# Swaps in a nanobody against a Sphingomonas monooxygenase

The target is an antibiotic biosynthesis monooxygenase from Sphingomonas: MDGARFLRIGGRFMPRHRGGQVMLIVTGAVIAAPDTVDTIVAEAARHVAQSRTERGCIAHAWHRDPDDPLRIVFLERWTDMAALRTHFAHPGSARFMTTMRGHAQAIEPIEIFEAMPVAP

The starting nanobody, numbered sequentially along its chain, is the first template: EVQLLESGGGLVQAGDSLRLSCAASGRSIITYTIGWFRQAPGKEREFVAAIELILEKTYYADSVKGRFTISRDNAKNTVYLQMNSLKPEDTAIYYCAAVHFASGGGVDKPSEYRYWGQGTQVTVSS

All structures and binding changes here are computed predictions, not laboratory measurements.

1. True or false: I54K in CDR2 with H100I in CDR3 would boost predicted affinity? False; it drops sharply. In the template, Ile54 rests against the target's Met81, Arg85 and Phe88, while His100 hydrogen-bonds to the backbone of target Ile110. Lysine may repel Arg85, and an isoleucine side chain cannot form that bond, but the candidate has no reliable pose to confirm either idea.

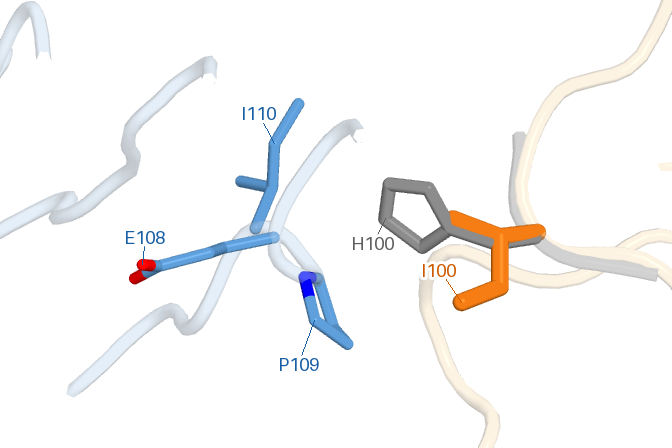
H100I laid onto the template's pose, with the old side chain gray, the new one orange and target Glu108, Pro109 and Ile110 blue. In every panel, a dashed line is a polar contact in that particular model; the text counts only contacts that most of the models share.

2. What is the verdict on T31V in CDR1 with I54V and L55Y in CDR2: tighter, looser or the same predicted binding? Much looser. Valine lacks the hydroxyl that binder Thr31 offers the backbone of target Ile110, and the other swaps resize two side chains lying against target Phe88. The candidate cannot be placed with confidence, and no single swap can be blamed.

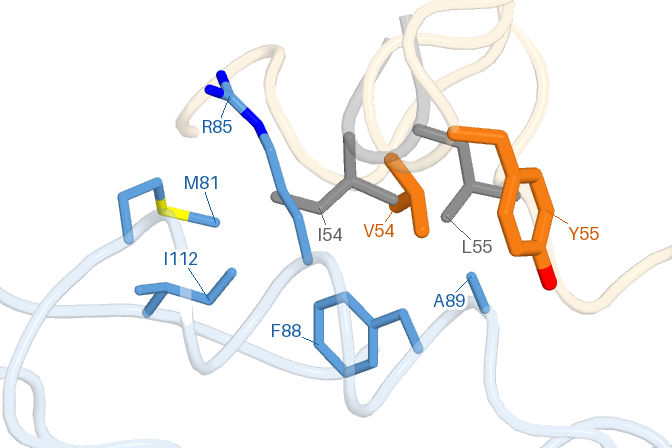
I54V and L55Y beside target Met81, Arg85, Phe88 and Ala89.

3. Is binding predicted to be lost with R27F in CDR1 and H100D? Yes, it declines. The binder's Arg27 forms a salt bridge with target Glu111, whereas Phe27 finds no lasting partner. Asp100 gives up histidine's hold on target Pro109 and Ile110 and only grazes Met97, Arg101 and Ile107. Either loss could matter.

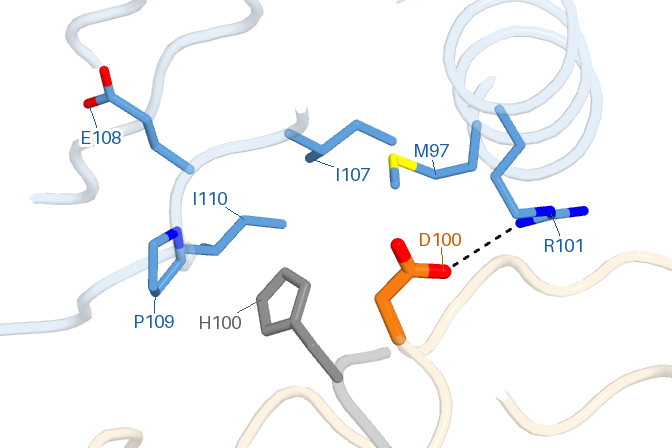
H100D among target Met97, Arg101, Ile107, Pro109 and Ile110.

4. What impact do R27N and the CDR3 swap F101E have on modelled binding strength? It decreases greatly. Asparagine removes the charge facing target Glu111, and glutamate puts an acid where the binder's Phe101 ring meets target Phe88. Both seem poor chemical matches, though no dependable pose emerges.

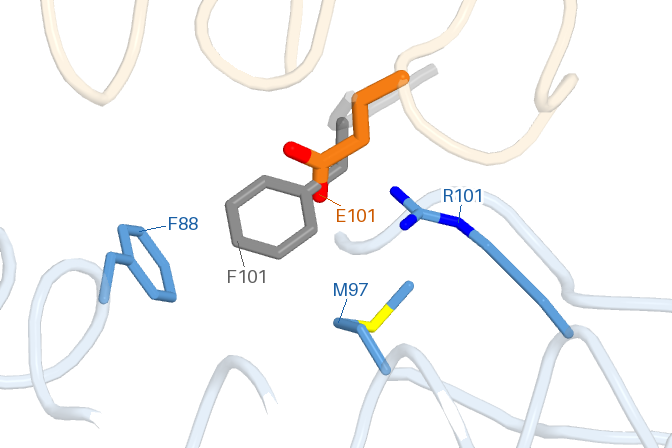
F101E with target Phe88, Met97 and Arg101.

5. True or false: R27L alone would raise the binder's expected affinity? False; it goes down. The salt bridge to target Glu111 disappears, and leucine makes no stable contact in its place. Because this swap stands alone, it suggests that the charge pair contributes to the interface.

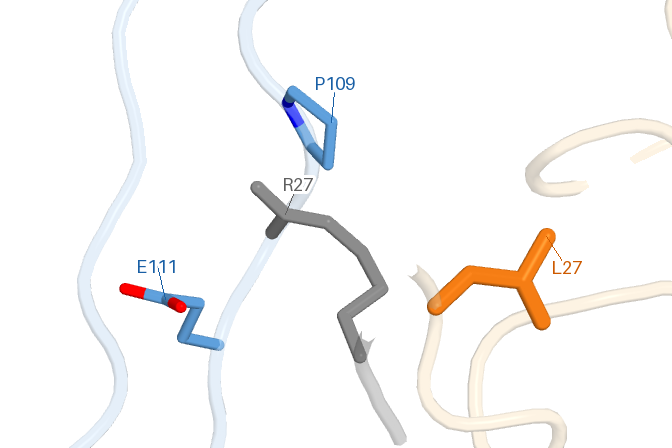
R27L near target Pro109 and Glu111.

6. Is computed binding tighter, looser or the same with L55F, H100E and F101A? Far looser. In the template, Leu55 and Phe101 both touch target Phe88, and His100 lies against target Pro109 and Ile110. The candidate enlarges the first, strips the ring from the second and makes the third acidic. With its pose uncertain, the cause stays open.

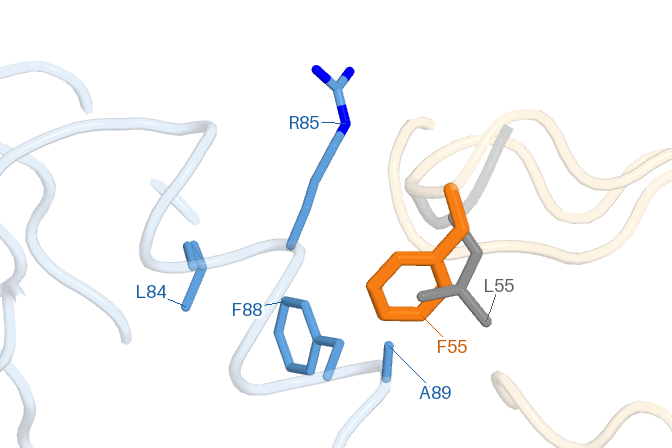
L55F laid onto the template's pose, beside target Leu84, Arg85, Phe88 and Ala89.

7. Is predicted binding lost with L53I in CDR2 and S103Q in CDR3? No, it is gained, and this candidate becomes the template. The binder's Ser103 merely brushes target Arg101, but the longer glutamine hydrogen-bonds to the backbone of target Ile107. Ile53 lightly touches target Arg85, where leucine has no steady contact. Binder Ala102 also gains packing against target Ile110, and Gly104 a backbone bond to Arg101, although Thr31 loses its hydrogen bond and Ile54 leaves target Met81. Neither swap can claim the gain alone.

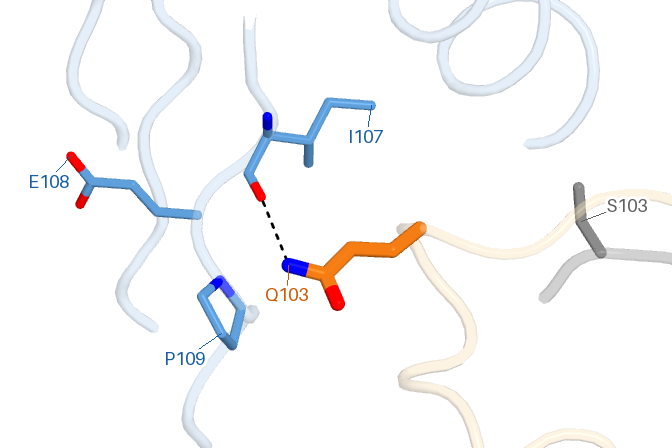
S103Q, with the old binder laid onto the new pose, beside target Ile107, Glu108 and Pro109.

8. How do I54V and E56V in CDR2, with A102D in CDR3, affect predicted binding strength? It decreases steeply. The swaps shorten a side chain on target Phe88, remove binder Glu56's salt bridge with target Arg85, and put a charge where Ala102 meets the target's nonpolar Met97 and Ile110. Any could hurt, and there is no trustworthy pose to judge from.

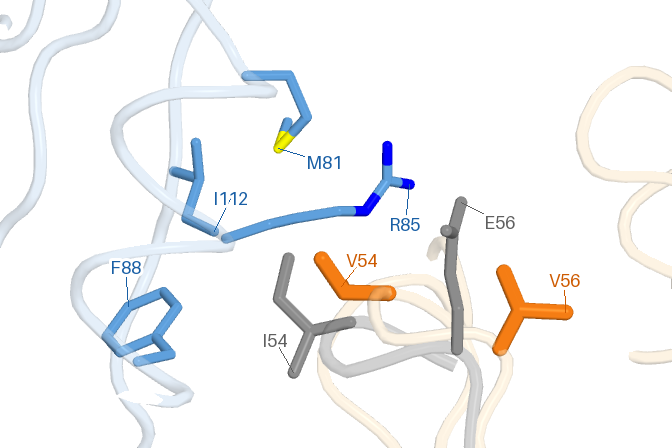
I54V and E56V laid onto the template's pose, near target Met81, Arg85 and Phe88.

9. True or false: H100N would boost modelled affinity? True, it goes up, and the swap joins the template. Asparagine keeps histidine's contact with target Pro109 and its bond to the Ile110 backbone, but no longer packs against Ile110. Binder Thr31 regains its own bond to that backbone and settles against target Ile110 and Glu111. A compact polar side chain may leave CDR1 room to seat better.

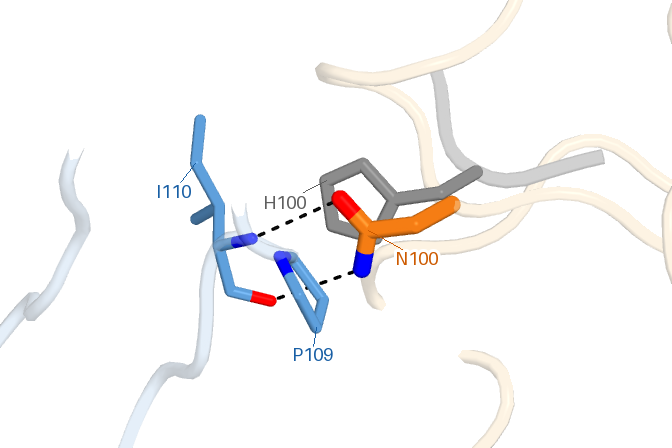
H100N beside target Pro109 and Ile110.

10. What is the verdict on I54V with the CDR3 swaps Q103R and G104S: tighter, looser or the same? Much looser, by prediction. Arg103 trades glutamine's bond to target Ile107 for a place against target Arg101, where like charges probably repel. Ser104 loses glycine's backbone bond to that arginine. Val54 keeps target Phe88 but misses Met81, which Ile54 again reaches in the current template.

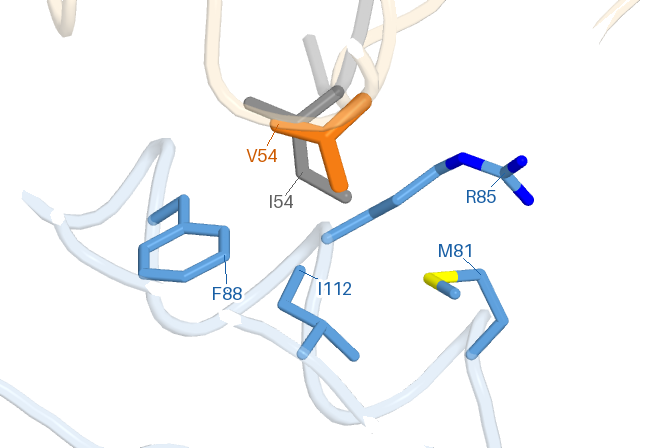
I54V with target Met81, Arg85, Phe88 and Ile112.

11. Is binding expected to be lost with T31S, E56V and N100G? Yes, it declines. Ser31 preserves the hydroxyl bond to target Ile110, though it leaves Glu111. Val56 still leans on target Arg85 but cannot pair with its charge, and Gly100 lets go of target Pro109 and Ile110. New packing by binder Ile30 and Phe101 apparently fails to make up for the missing polar contacts.

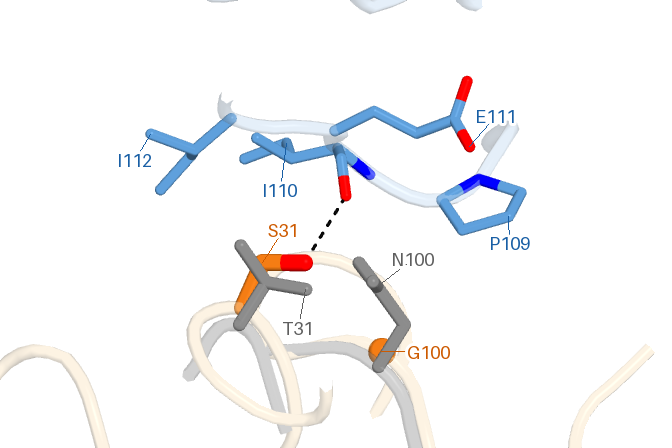
T31S and N100G along target Pro109 to Ile112.

12. What impact do R27N, N100Y and A102L have on computed binding strength? It decreases greatly. Tyr100 keeps the bond to target Ile110 and packs more widely, but Asn27 only skims target Glu111, and Leu102 leaves Ile110. Binder Gln103 also loses its bond to target Ile107 and its contact with Pro109. The added bulk may displace CDR3, compounding the lost salt bridge.

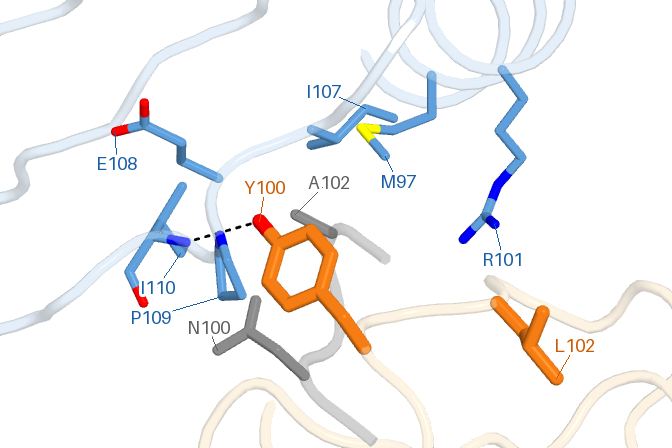
N100Y and A102L among target Met97, Arg101, Ile107, Pro109 and Ile110.

13. True or false: E52I in CDR2 with F101Y and E112D in CDR3 would raise predicted affinity? True, it goes up, and all three enter the template. The binder's Tyr101 retains phenylalanine's contact with target Phe88 and its backbone bond to target Arg101, and also reaches Met97. Binder Ile53 gains a backbone bond to target Arg85, while Thr31 slips off target Glu111. The tyrosine's wider packing may help. Binder positions 52 and 112 have no steady target contact before or after, but could act indirectly.

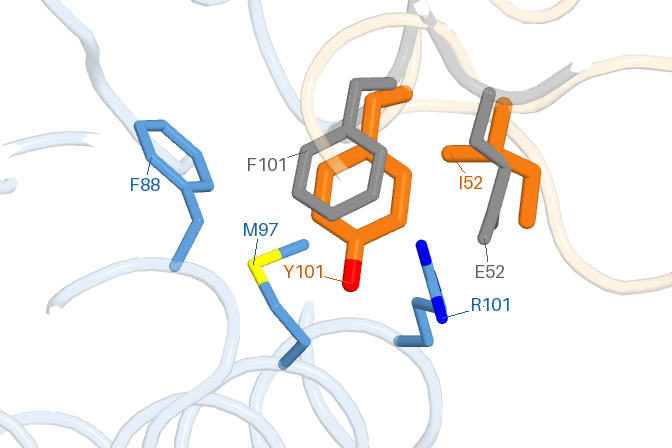
F101Y and E52I with target Phe88, Met97 and Arg101.

14. Does A102M make modelled binding tighter, looser or the same? Looser. Alanine rests on target Ile110 alone, whereas methionine also reaches Phe96, Met97 and Ile107 and adds a backbone bond to target Arg101. These contacts do not explain the decline, so more packing is no guarantee of a better design.

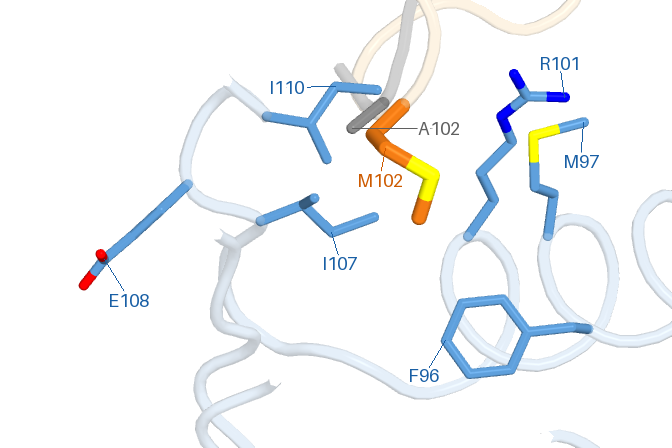
A102M among target Phe96, Met97, Arg101, Ile107 and Ile110.

15. Is predicted binding lost with T31S, Y101F and Q103S? Yes, it declines. Ser31 matches threonine's contacts, but Phe101 no longer reaches target Met97, and Ser103 loses the bond to target Ile107 and the packing against Pro109. Although binder Ile30 and Ala102 gain contacts, the result fits a preference for tyrosine and glutamine, without isolating either.

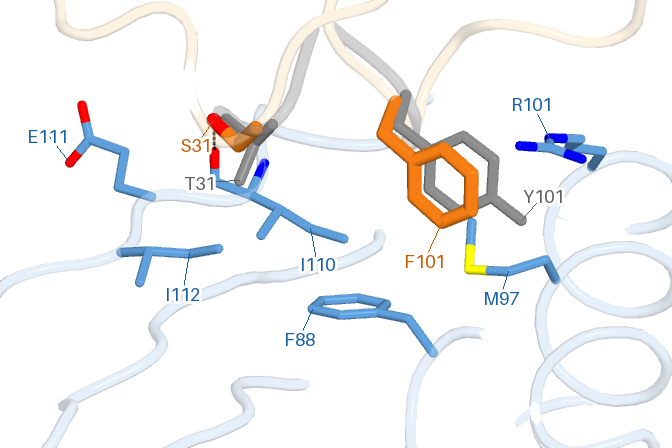
Y101F and T31S with target Phe88, Met97, Arg101, Ile110 and Ile112.

16. How do R27K, A102D and G104Y affect expected binding strength? It decreases sharply. Lys27 keeps the positive charge yet hardly reaches target Glu111. Asp102 bonds to the backbone of target Ile110 but sits among the nonpolar Met97, Ile107 and Ile110 side chains, where burying a charge is probably costly. Tyr104 keeps the backbone bond to target Arg101, while binder Gln103 leaves target Pro109.

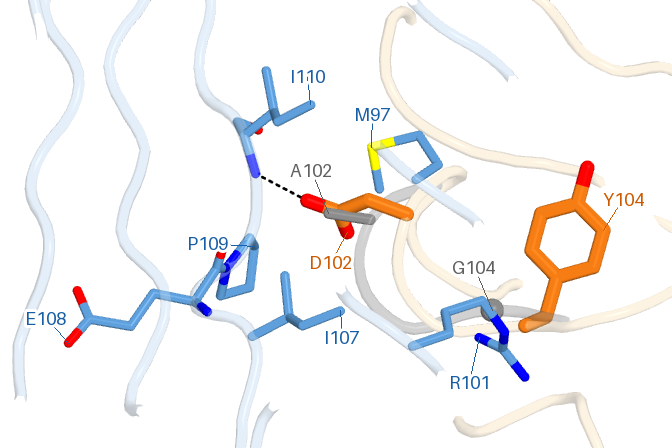
A102D and G104Y near target Met97, Arg101, Ile107 and Ile110.

The best design overall is candidate 13, which carries E52I, L53I, H100N, F101Y, S103Q and E112D. Its interface is confidently modelled, and it is predicted to bind far better than the starting nanobody.

Final sequence: EVQLLESGGGLVQAGDSLRLSCAASGRSIITYTIGWFRQAPGKEREFVAAIIIILEKTYYADSVKGRFTISRDNAKNTVYLQMNSLKPEDTAIYYCAAVNYAQGGGVDKPSDYRYWGQGTQVTVSS

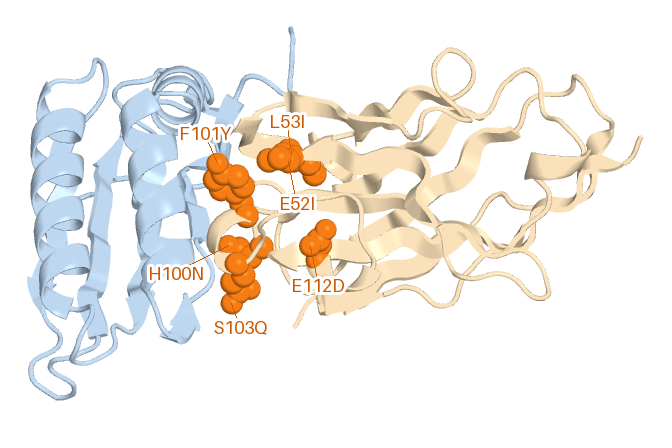
The whole final complex, with the target pale blue, the binder pale orange and side chains that differ from the start as orange spheres.

Against this target, the predictions favor a binder whose polar side chains meet the backbone from Ile107 to Ile110: a hydroxyl at binder position 31, a compact asparagine at 100 and a longer glutamine at 103. On the target's helices, they favor nonpolar Ile54 and Leu55 against Phe88, and an aromatic Tyr101 spanning Phe88 and Met97. Two salt bridges complete the interface, binder Arg27 with target Glu111 and binder Glu56 with target Arg85. Small residues appear to suit binder positions 102 and 104.

Single swaps argue against leucine in place of Arg27 and methionine in place of Ala102. Less certainly, because the swaps come in groups, the predictions disfavor acids at binder positions 100 to 102, valine at 54, and positive charges at 54 or 103, which face the target's arginines.